The target was a DUF7124 domain-containing protein from Halovenus, with the sequence: MGIAVEGNDEATVTLALALSALRECEDPAAVVADAREWSRHVVIVDRYPAAVKEFAEDHDIPSTETFDGDKWETMEAVGASTHTPRRVFVGVTDGDQTIAMHLDWEYRPIEEAAEKAHWTLKRHSQSQSGFRDRLERLWPF

The starting antibody Fv, numbered sequentially along its heavy (H:) and light (L:) chains, was: VH: EVQLLESGGDLIQPGGSLRLSCAASGVTLSSYAASWVRQAPGKGLEWVSIIFVSGSTYYADSVKGRFTISRDNSKNTLYLQMHSLRAEDTAVYYCARWVGWGGGFVWGKGTTVTVSS VL: DIVMTQSPSFLSASVGDRVTITCRASQGIEGFLAWYQQKPGKAPKLLIQAADKLQSGVPSRFSGSGSGTEFTLTISSLQPEDFATYYCQQFFGTHFTFGQGTKVEIK

The two are predicted to dock like this:
């Protein structure tokens, strides 16, 4: 199941995160908590919806809505139901980029997103550059 | 129901230019990725180009720089502008609409381009 | 580009036979694969979406399986109208590619 988390009602972004992108992050719960500060909606998607539910439970990631579909079905449903000016998808594979292109979501590979949002990746421990304030959080995308 | 009707195929000399059109009915073409796929006589299918919903375009290496895909949403029509045509561009050209998740194309009837040298 | 290789390129079979066609990708493409049937002089017809999802109106004797790099189209009991050329196609990236085709002919 895909999982949606309510974020910042003032934000102009709906954010989708591929589960594979979260698995590359050192602290996925911190990533989701950060994303909720500058996104109106945060949704986690995977080819296998049950994997998302298990991951969220394992990492104590809260959920306000669940989806039974894969990445495409979930992002299509979220895109149809949200009214934010921007829809951003953070992913890993060419397949993720292809989904975003078919559904007209802005695509960011996890390496780029992590750099701009200051998320630490497992394979590449980075020195913290310092956490930016609320205005800078609206900027990463 | 949903129909894709290609036109503009012709007999043309090498180096020539040609514009193919694909009129869609029963579907809003701009809601889906749309593509051109070609098939040379007696050969298999070869992807040529795609335009995504955003307007982003991609091309097979064999046609890049010579062909331009475009879409006119007010006419619900897909185009392929071809320049510097070569004998190896001889094929039936199909308009194809992406069906959504699950993947795959729904195809038009095709239009024939013959480049005789 | 992702190279799609079909096997066999040519197959001779009788009505009632079970037919299996294999498609291999040069890299992992997850389930981003479609199967088409094409009869002489006609446009291709979509049979299978997402490697294993049967398109509406396609007879249940057709089935698809596989993920990653290896995929199979199976016709459980070949019928006269199934003699055609079959193509796999990946849509994993922005450059799509087709297999070279498998022609199924009457024995």
């Amino acid at each position: 199941m895909g999982i949606a988390v309510e974020g910042n009602d003032e934000a102009t972004v709906t954010l989708a995160l591929a589960l594979s992108a979260l698995r590359e992050c050192e602290d996925p719960a911190a990533v989701v908590a950060d994303a909720r500060e500058w996104s109106r909606h945060v949704v986690i998607v995977d080819r296998y919806p049950a994997a998302v539910k298990e991951f969220a439970e394992d990492h104590d990631i809260p959920s306000t809505e669940t989806f039974d579909g894969d990445k495409w079905e979930t992002m299509e449903a979220v895109g149809a139901s949200t009214h934010t000016p921007r829809r951003v998808f953070v992913g890993v594979t060419d397949g993720d980029q292809t989904i975003a292109m078919h559904l007209d979501w802005e695509y960011r590979p996890i390496e780029e997103a992590a750099e701009k949002a200051h998320w630490t990746l497992k394979r590449h421990s980075q020195s913290q550059s310092g956490f930016r304030d609320r205005l800078e959080r609206l900027w990463p995308f | 129901e949903v129909q894709l009707l290609e036109s503009g195929g012709d007999l043309i000399q090498p180096g020539g230019s040609l514009r193919l059109s694909c009129a869609a009915s029963g579907v809003t073409l701009s809601s889906y990725a749309a593509s051109w796929v070609r098939q040379a006589p007696g050969k298999g299918l070869e992807w040529v180009s795609i335009i995504f919903v955003s307007g982003s375009t991609y091309y097979a290496d064999s046609v890049k720089g010579r062909f331009t895909i475009s879409r006119d949403n007010s006419k619900n029509t897909l185009y392929l502008q071809m320049h510097s045509l070569r004998a190896e561009d001889t094929a039936v050209y199909y308009c194809a609409r992406w069906v959504g998740w699950g993947g795959g194309f729904v195809w038009g009837k095709g239009t024939t381009v013959t480049v005789s040298s | 580009d992702i190279v799609m290789t079909q096997s066999p390129s040519f197959l001779s079979a009788s009505v009632g036979d079970r037919v299996t066609i294999t498609c291999r990708a040069s890299q992992g493409i997850e389930g981003f694969l479609a199967w088409y049937q094409q009869k002489p002089g006609k446009a291709p017809k979509l049979l299978i979406q997402a490697a294993d999802k049967l398109q509406s109106g396609v007879p249940s004797r057709f089935s698809g399986s596989g993920s990653g790099t290896e995929f199979t189209l199976t016709i459980s009991s070949l019928q006269p109208e199934d003699f055609a050329t079959y193509y796999c196609q990946q849509f994993f990236g922005t450059h799509f590619t087709f297999g070279q085709g498998t022609k199924v002919e009457i024995k």

All complexes described here were modelled, and every binding outcome was a prediction drawn from them rather than a measurement.

The first variant combined L:Phe92→Pro, L:Gly93→Asn and L:Thr94→Ser, and it came out far behind the starting design in the prediction. In the original CDR-L3, L:Phe92 lay against target Asp94 and Gly95, the loop backbone hydrogen-bonded to target Gly95 and Thr98, and L:Thr94 met target Met101. The variant could not be placed reliably. Gaining a proline and losing a glycine may have reshaped the loop, although no single mutation could be blamed. The starting design remained the baseline.

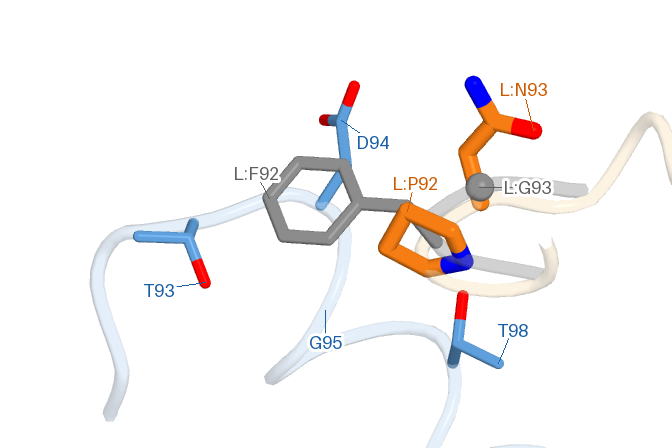
L:Phe92→Pro and L:Gly93→Asn are overlaid on the earlier pose near target Asp94, Gly95 and Thr98, with old side chains gray, new ones orange and target residues blue. Dashes in these pictures mark polar contacts in a single prediction; some don't hold up in repeat predictions, and the text doesn't count them.

L:Phe92→Leu alone was predicted to stabilize the complex. Leucine kept the contact with target Asp94 but gave up the packing against Gly95 and the backbone hydrogen bonds to Gly95 and Thr98. Meanwhile, in CDR-L1, L:Glu30 gained a hydrogen bond to the backbone of target Gly95, and L:Phe32 reached target Trp72. The smaller hydrophobic side chain may have let the light chain settle differently against this helical surface. This variant became the baseline.

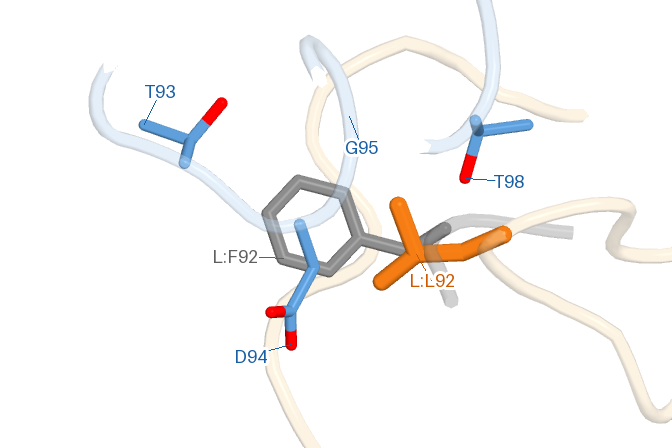
L:Phe92→Leu is shown beside target Thr93, Asp94, Gly95 and Thr98.

H:Val53→Pro, in CDR-H2, was predicted to be neutral. Valine had rested against target Asp104, whereas proline only grazed Met101, His102 and Asp104. The valine contact thus seemed to contribute little, as might be expected of a nonpolar group beside a carboxylate. The mutation was not carried forward.

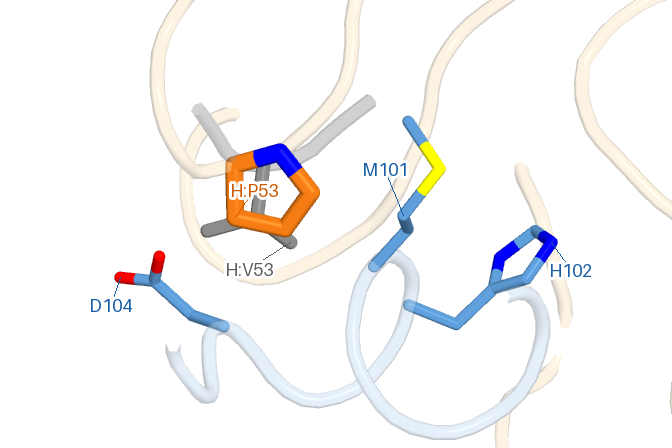
H:Val53→Pro is shown near target Met101, His102 and Asp104.

With H:Phe52→Tyr and H:Tyr58→Leu, the Fv was much less likely to bind, by the model. In the baseline these CDR-H2 rings both touched target Met101, and H:Phe52 also met His102. Aromatic faces generally pair well with the polarizable sulfur of methionine, so losing the ring at H:58 was a plausible cause. However, the variant had no dependable binding geometry, and the effects of its mutations could not be separated. It was set aside.

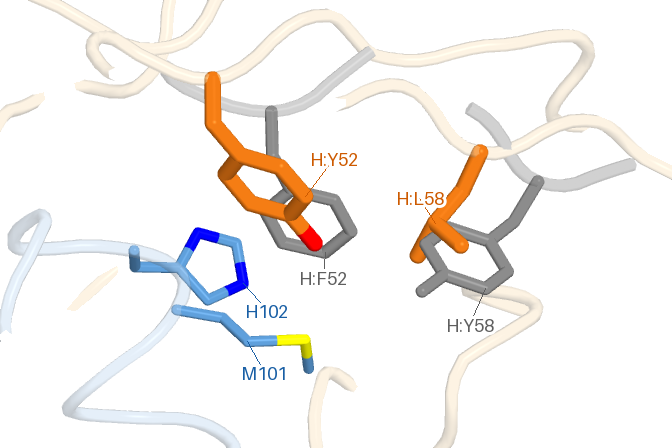
H:Phe52→Tyr and H:Tyr58→Leu appear with target Met101 and His102.

The pairing of H:Phe52→Thr with L:Glu30→Ser greatly underperformed in silico and was also dropped. Threonine was probably too small to cover target Met101 and His102 as the ring had, and serine may have been too short to reproduce the glutamate's hydrogen bonds to target Thr93 and Gly95. With the variant's position uncertain, either loss could have been responsible.

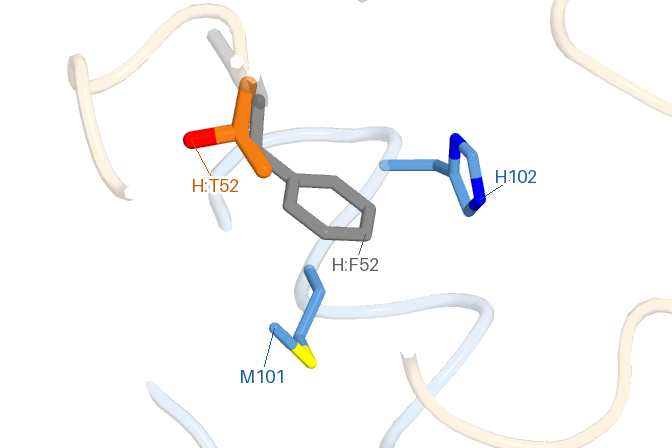
H:Phe52→Thr is superimposed on the earlier pose beside target Met101 and His102.

Together, H:Phe52→Ile, H:Tyr58→Arg and L:Leu92→Asn were predicted to be strongly deleterious, leaving the baseline unchanged. They removed the CDR-H2 rings around target Met101, introduced a charge near that nonpolar side chain, and replaced the leucine against target Asp94 with an amide. No credible complex emerged. A loss of hydrophobic packing was a reasonable explanation, though it could not be assigned to one position.

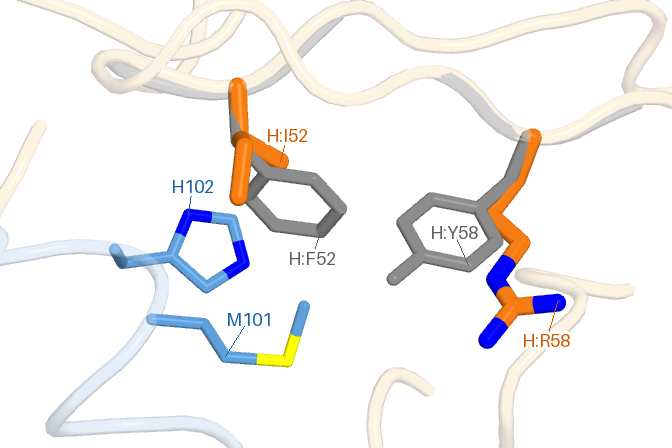
H:Phe52→Ile and H:Tyr58→Arg are laid onto the earlier pose with target Met101 and His102.

A variant carrying H:Phe52→Gln and H:Gly100→Ile fell far behind in the prediction and was not kept. Glutamine put a flexible polar group in place of the ring against target Met101 and His102. Isoleucine added branched bulk to CDR-H3, where glycine had only brushed target Trp72. Lost packing or a crowded loop could each explain why the model found no convincing placement.

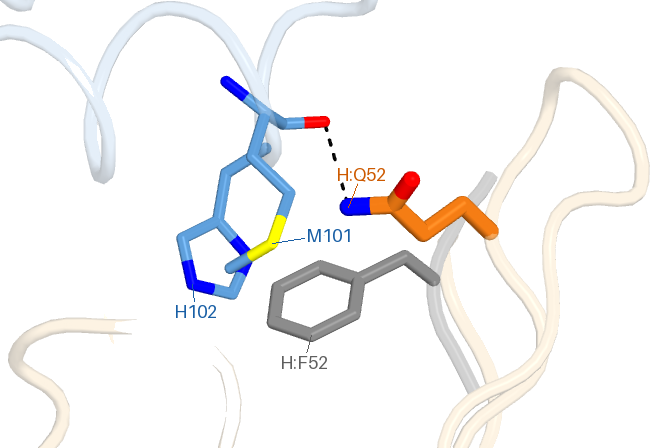
H:Phe52→Gln is drawn with target Met101 and His102.

On its own, L:Phe32→Ser was predicted to destabilize the complex severely. The baseline phenylalanine lay against target Trp72, Gly95, Thr98 and Ile99, a largely nonpolar patch of helical residues, and with serine the Fv no longer docked reliably. Here the loss could be traced to one position, most likely because a small hydroxyl-bearing side chain could not cover that patch. L:Phe32 was retained.

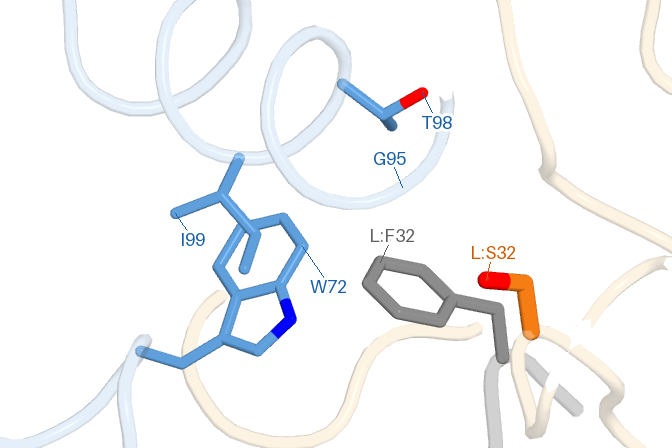
L:Phe32→Ser is shown among target Trp72, Gly95, Thr98 and Ile99.

H:Trp101→Tyr, L:Glu30→Leu and L:Phe91→Ile jointly made binding far less likely, by the model. H:Trp101 had lain along target Trp72, Glu73 and Glu76, while L:Phe91 made only glancing contact with target Trp72 and Thr98. A leucine side chain could not supply the hydrogen bonds from L:Glu30 to target Thr93 and Gly95, which offered one possible cause, but the new contacts were too uncertain to interpret. The baseline stood.

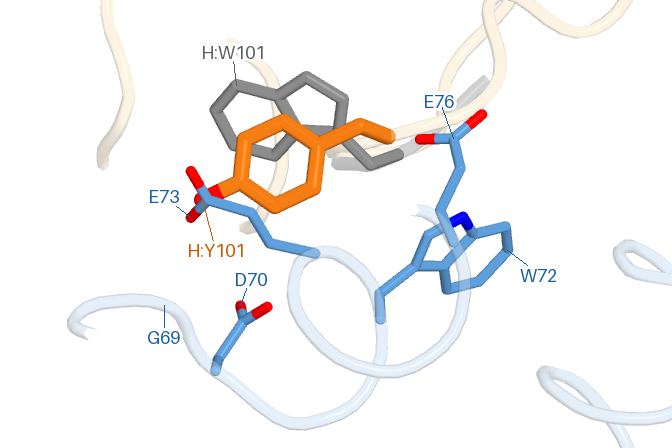
H:Trp101→Tyr is overlaid on the earlier pose near target Asp70, Trp72, Glu73 and Glu76.

The combination of H:Trp101→Asn, H:Gly102→Phe and L:Phe32→Asn underperformed by a wide margin in silico and was discarded. It stripped away rings that had contacted target Trp72 and added one where glycine had scarcely reached that residue. No trustworthy arrangement resulted. The outcome agreed with the earlier cost of a polar residue at L:32, although the CDR-H3 mutations may also have contributed.

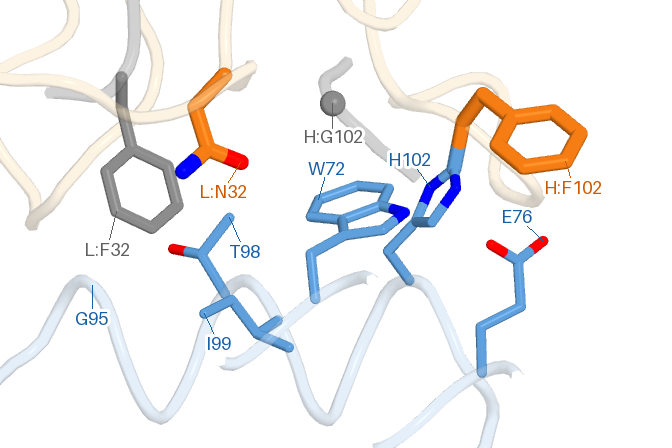
L:Phe32→Asn and H:Gly102→Phe appear with target Trp72, Glu76, Thr98, Ile99 and His102.

The single mutation H:Tyr58→Ile was predicted to be highly deleterious. Tyrosine had leaned against target Met101, and the isoleucine variant had no well-defined position on the target. Hydrophobicity alone therefore seemed insufficient. A need for the ring's reach or flat shape would also fit the earlier leucine and arginine variants. Tyrosine was kept.

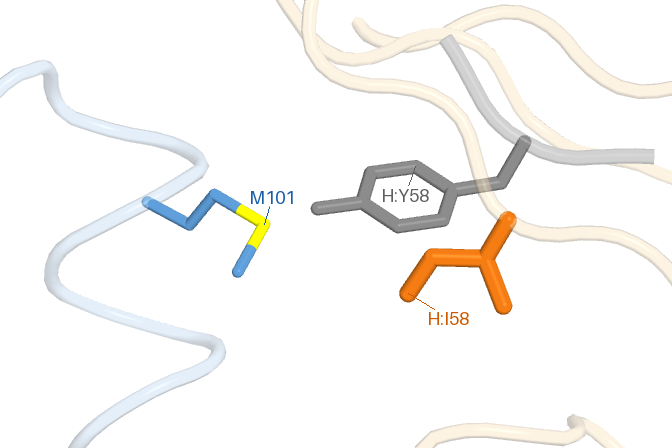
H:Tyr58→Ile is shown next to target Met101.

When H:Val53→Gln accompanied L:Glu30→Ser, the variant came out far behind in the prediction and was not adopted. The original residues had touched target Asp104 and hydrogen-bonded to target Thr93 and Gly95, respectively, and their replacements could not be located with confidence. Since H:53 had tolerated proline and every variant lacking L:Glu30 had fared poorly, the glutamate was the likelier loss, though it was never mutated alone.

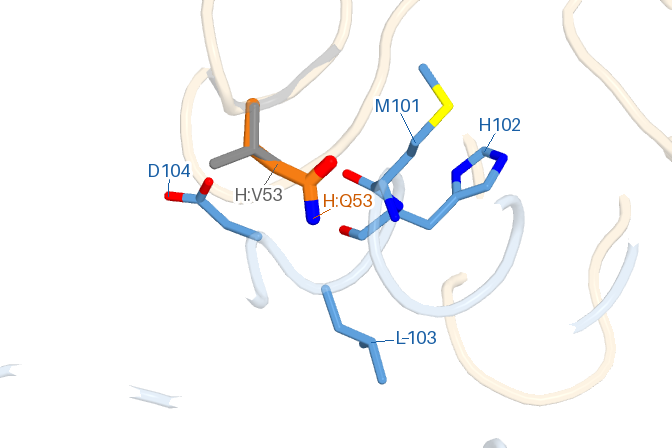
H:Val53→Gln is superimposed on the earlier pose beside target Met101, His102, Leu103 and Asp104.

A variant with H:Phe52→Tyr, H:Trp101→Gly and L:Gly31→Asn outperformed the baseline in silico and replaced it. Tyrosine preserved the aromatic contact with target Met101 and His102. At H:101, the tryptophan's packing gave way to a backbone hydrogen bond with target Glu76, while L:Asn31 rested against target Arg47, which glycine had hardly reached. The gain could not be credited to any one mutation, but the tolerance of H:Tyr52 suggested that leucine at H:58 had been the liability in their earlier pairing. H:Tyr58 itself lost its contact with target Met101 here, so that contact did not fully explain the position's sensitivity.

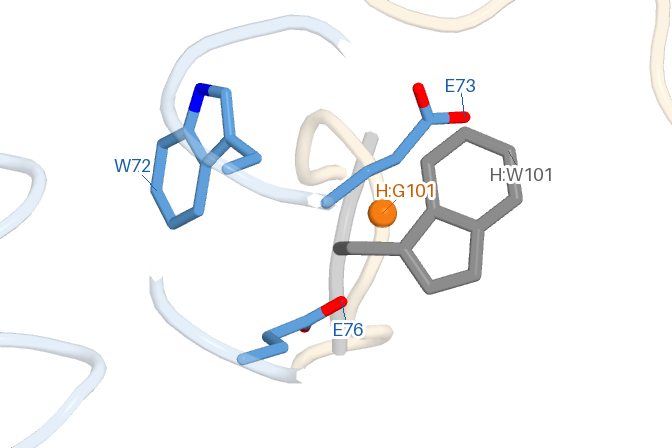
H:Trp101→Gly is drawn with target Trp72, Glu73 and Glu76.

H:Trp98→Asp and H:Gly100→Ser, both in CDR-H3, were together predicted to be beneficial. Aspartate gave up the tryptophan's packing against target Trp72 and His102 but still hydrogen-bonded to His102. Serine formed a hydrogen bond to target Glu76, which glycine had only skirted. A carboxylate can accept a hydrogen bond from histidine and a hydroxyl can donate one to glutamate, so small polar groups may have matched this surface better than bulk. Both mutations entered the baseline, their separate contributions unresolved.

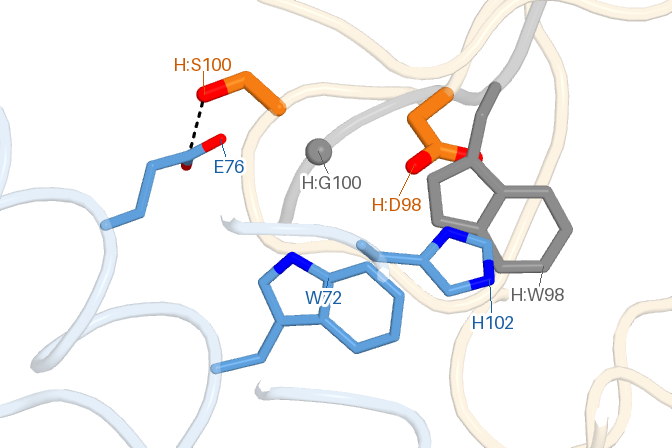
H:Trp98→Asp and H:Gly100→Ser are shown with target Trp72, Glu76 and His102.

The reversions L:Asn31→Gly and L:Leu92→Phe were predicted to destabilize the complex. Phenylalanine kept the contact with target Asp94 and recovered both the packing against Gly95 and the backbone hydrogen bond to Thr98, but glycine left target Arg47 almost untouched. The result was consistent with the earlier preference for leucine at L:92, and the weakened Arg47 contact may have added to the cost. Neither reversion was kept.

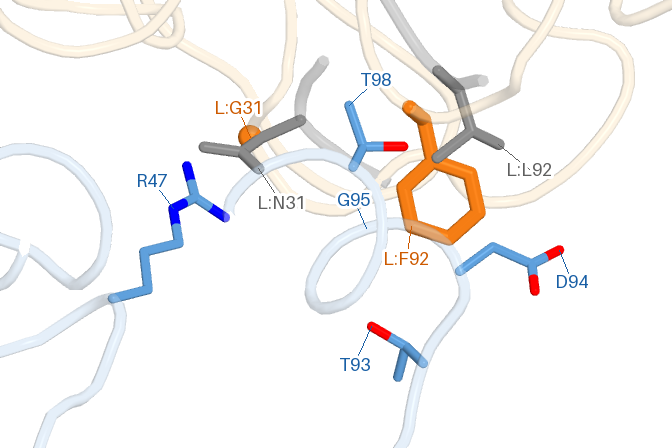
L:Leu92→Phe and L:Asn31→Gly appear with target Arg47, Asp94, Gly95 and Thr98.

The best design overall carried H:Phe52→Tyr, H:Trp98→Asp, H:Gly100→Ser, H:Trp101→Gly, L:Gly31→Asn and L:Phe92→Leu. It came out far ahead of the starting design in the prediction, with a confidently modelled interface in which H:Tyr58 again met target Met101.

Its sequence was: VH: EVQLLESGGDLIQPGGSLRLSCAASGVTLSSYAASWVRQAPGKGLEWVSIIYVSGSTYYADSVKGRFTISRDNSKNTLYLQMHSLRAEDTAVYYCARDVSGGGGFVWGKGTTVTVSS VL: DIVMTQSPSFLSASVGDRVTITCRASQGIENFLAWYQQKPGKAPKLLIQAADKLQSGVPSRFSGSGSGTEFTLTISSLQPEDFATYYCQQFLGTHFTFGQGTKVEIK

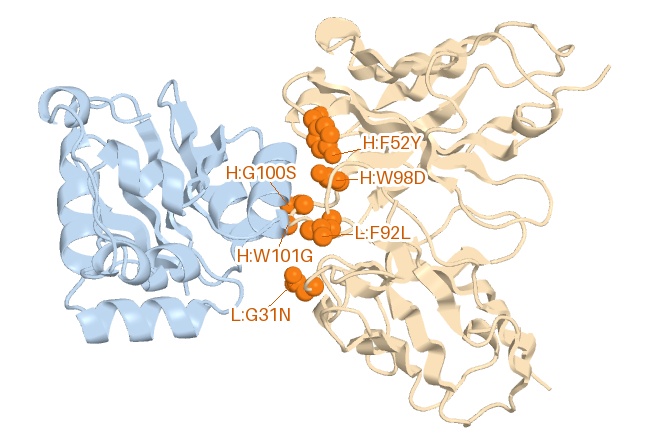
The whole final complex is shown with the target pale blue, the binder pale orange and side chains that differ from the start as orange spheres.

Against this target, the predictions favored aromatic side chains at L:32, over target Trp72, Gly95, Thr98 and Ile99, and at H:52 and H:58, around target Met101 and His102. Single mutations supported L:Phe32 and H:Tyr58, whereas the case for phenylalanine or tyrosine at H:52 rested on combined ones. Larger was not always better: leucine was preferred to phenylalanine at L:92, and CDR-H3 did best with small residues, H:Asp98 hydrogen-bonding to target His102 and H:Ser100 and the H:Gly101 backbone to target Glu76.

The favored design also placed L:Glu30 by target Thr93 and Gly95 and L:Asn31 against target Arg47. Its salt bridges, from L:Asp52 to target Arg47 and from L:Lys53 to target Asp70 and Glu73, were never probed by mutation. The predictions argued against a small polar residue at L:32 and a nonaromatic one at H:58. Less conclusively, they also disfavored removing the ring at H:52, replacing L:Glu30, or remodelling L:92 to L:94 around a proline.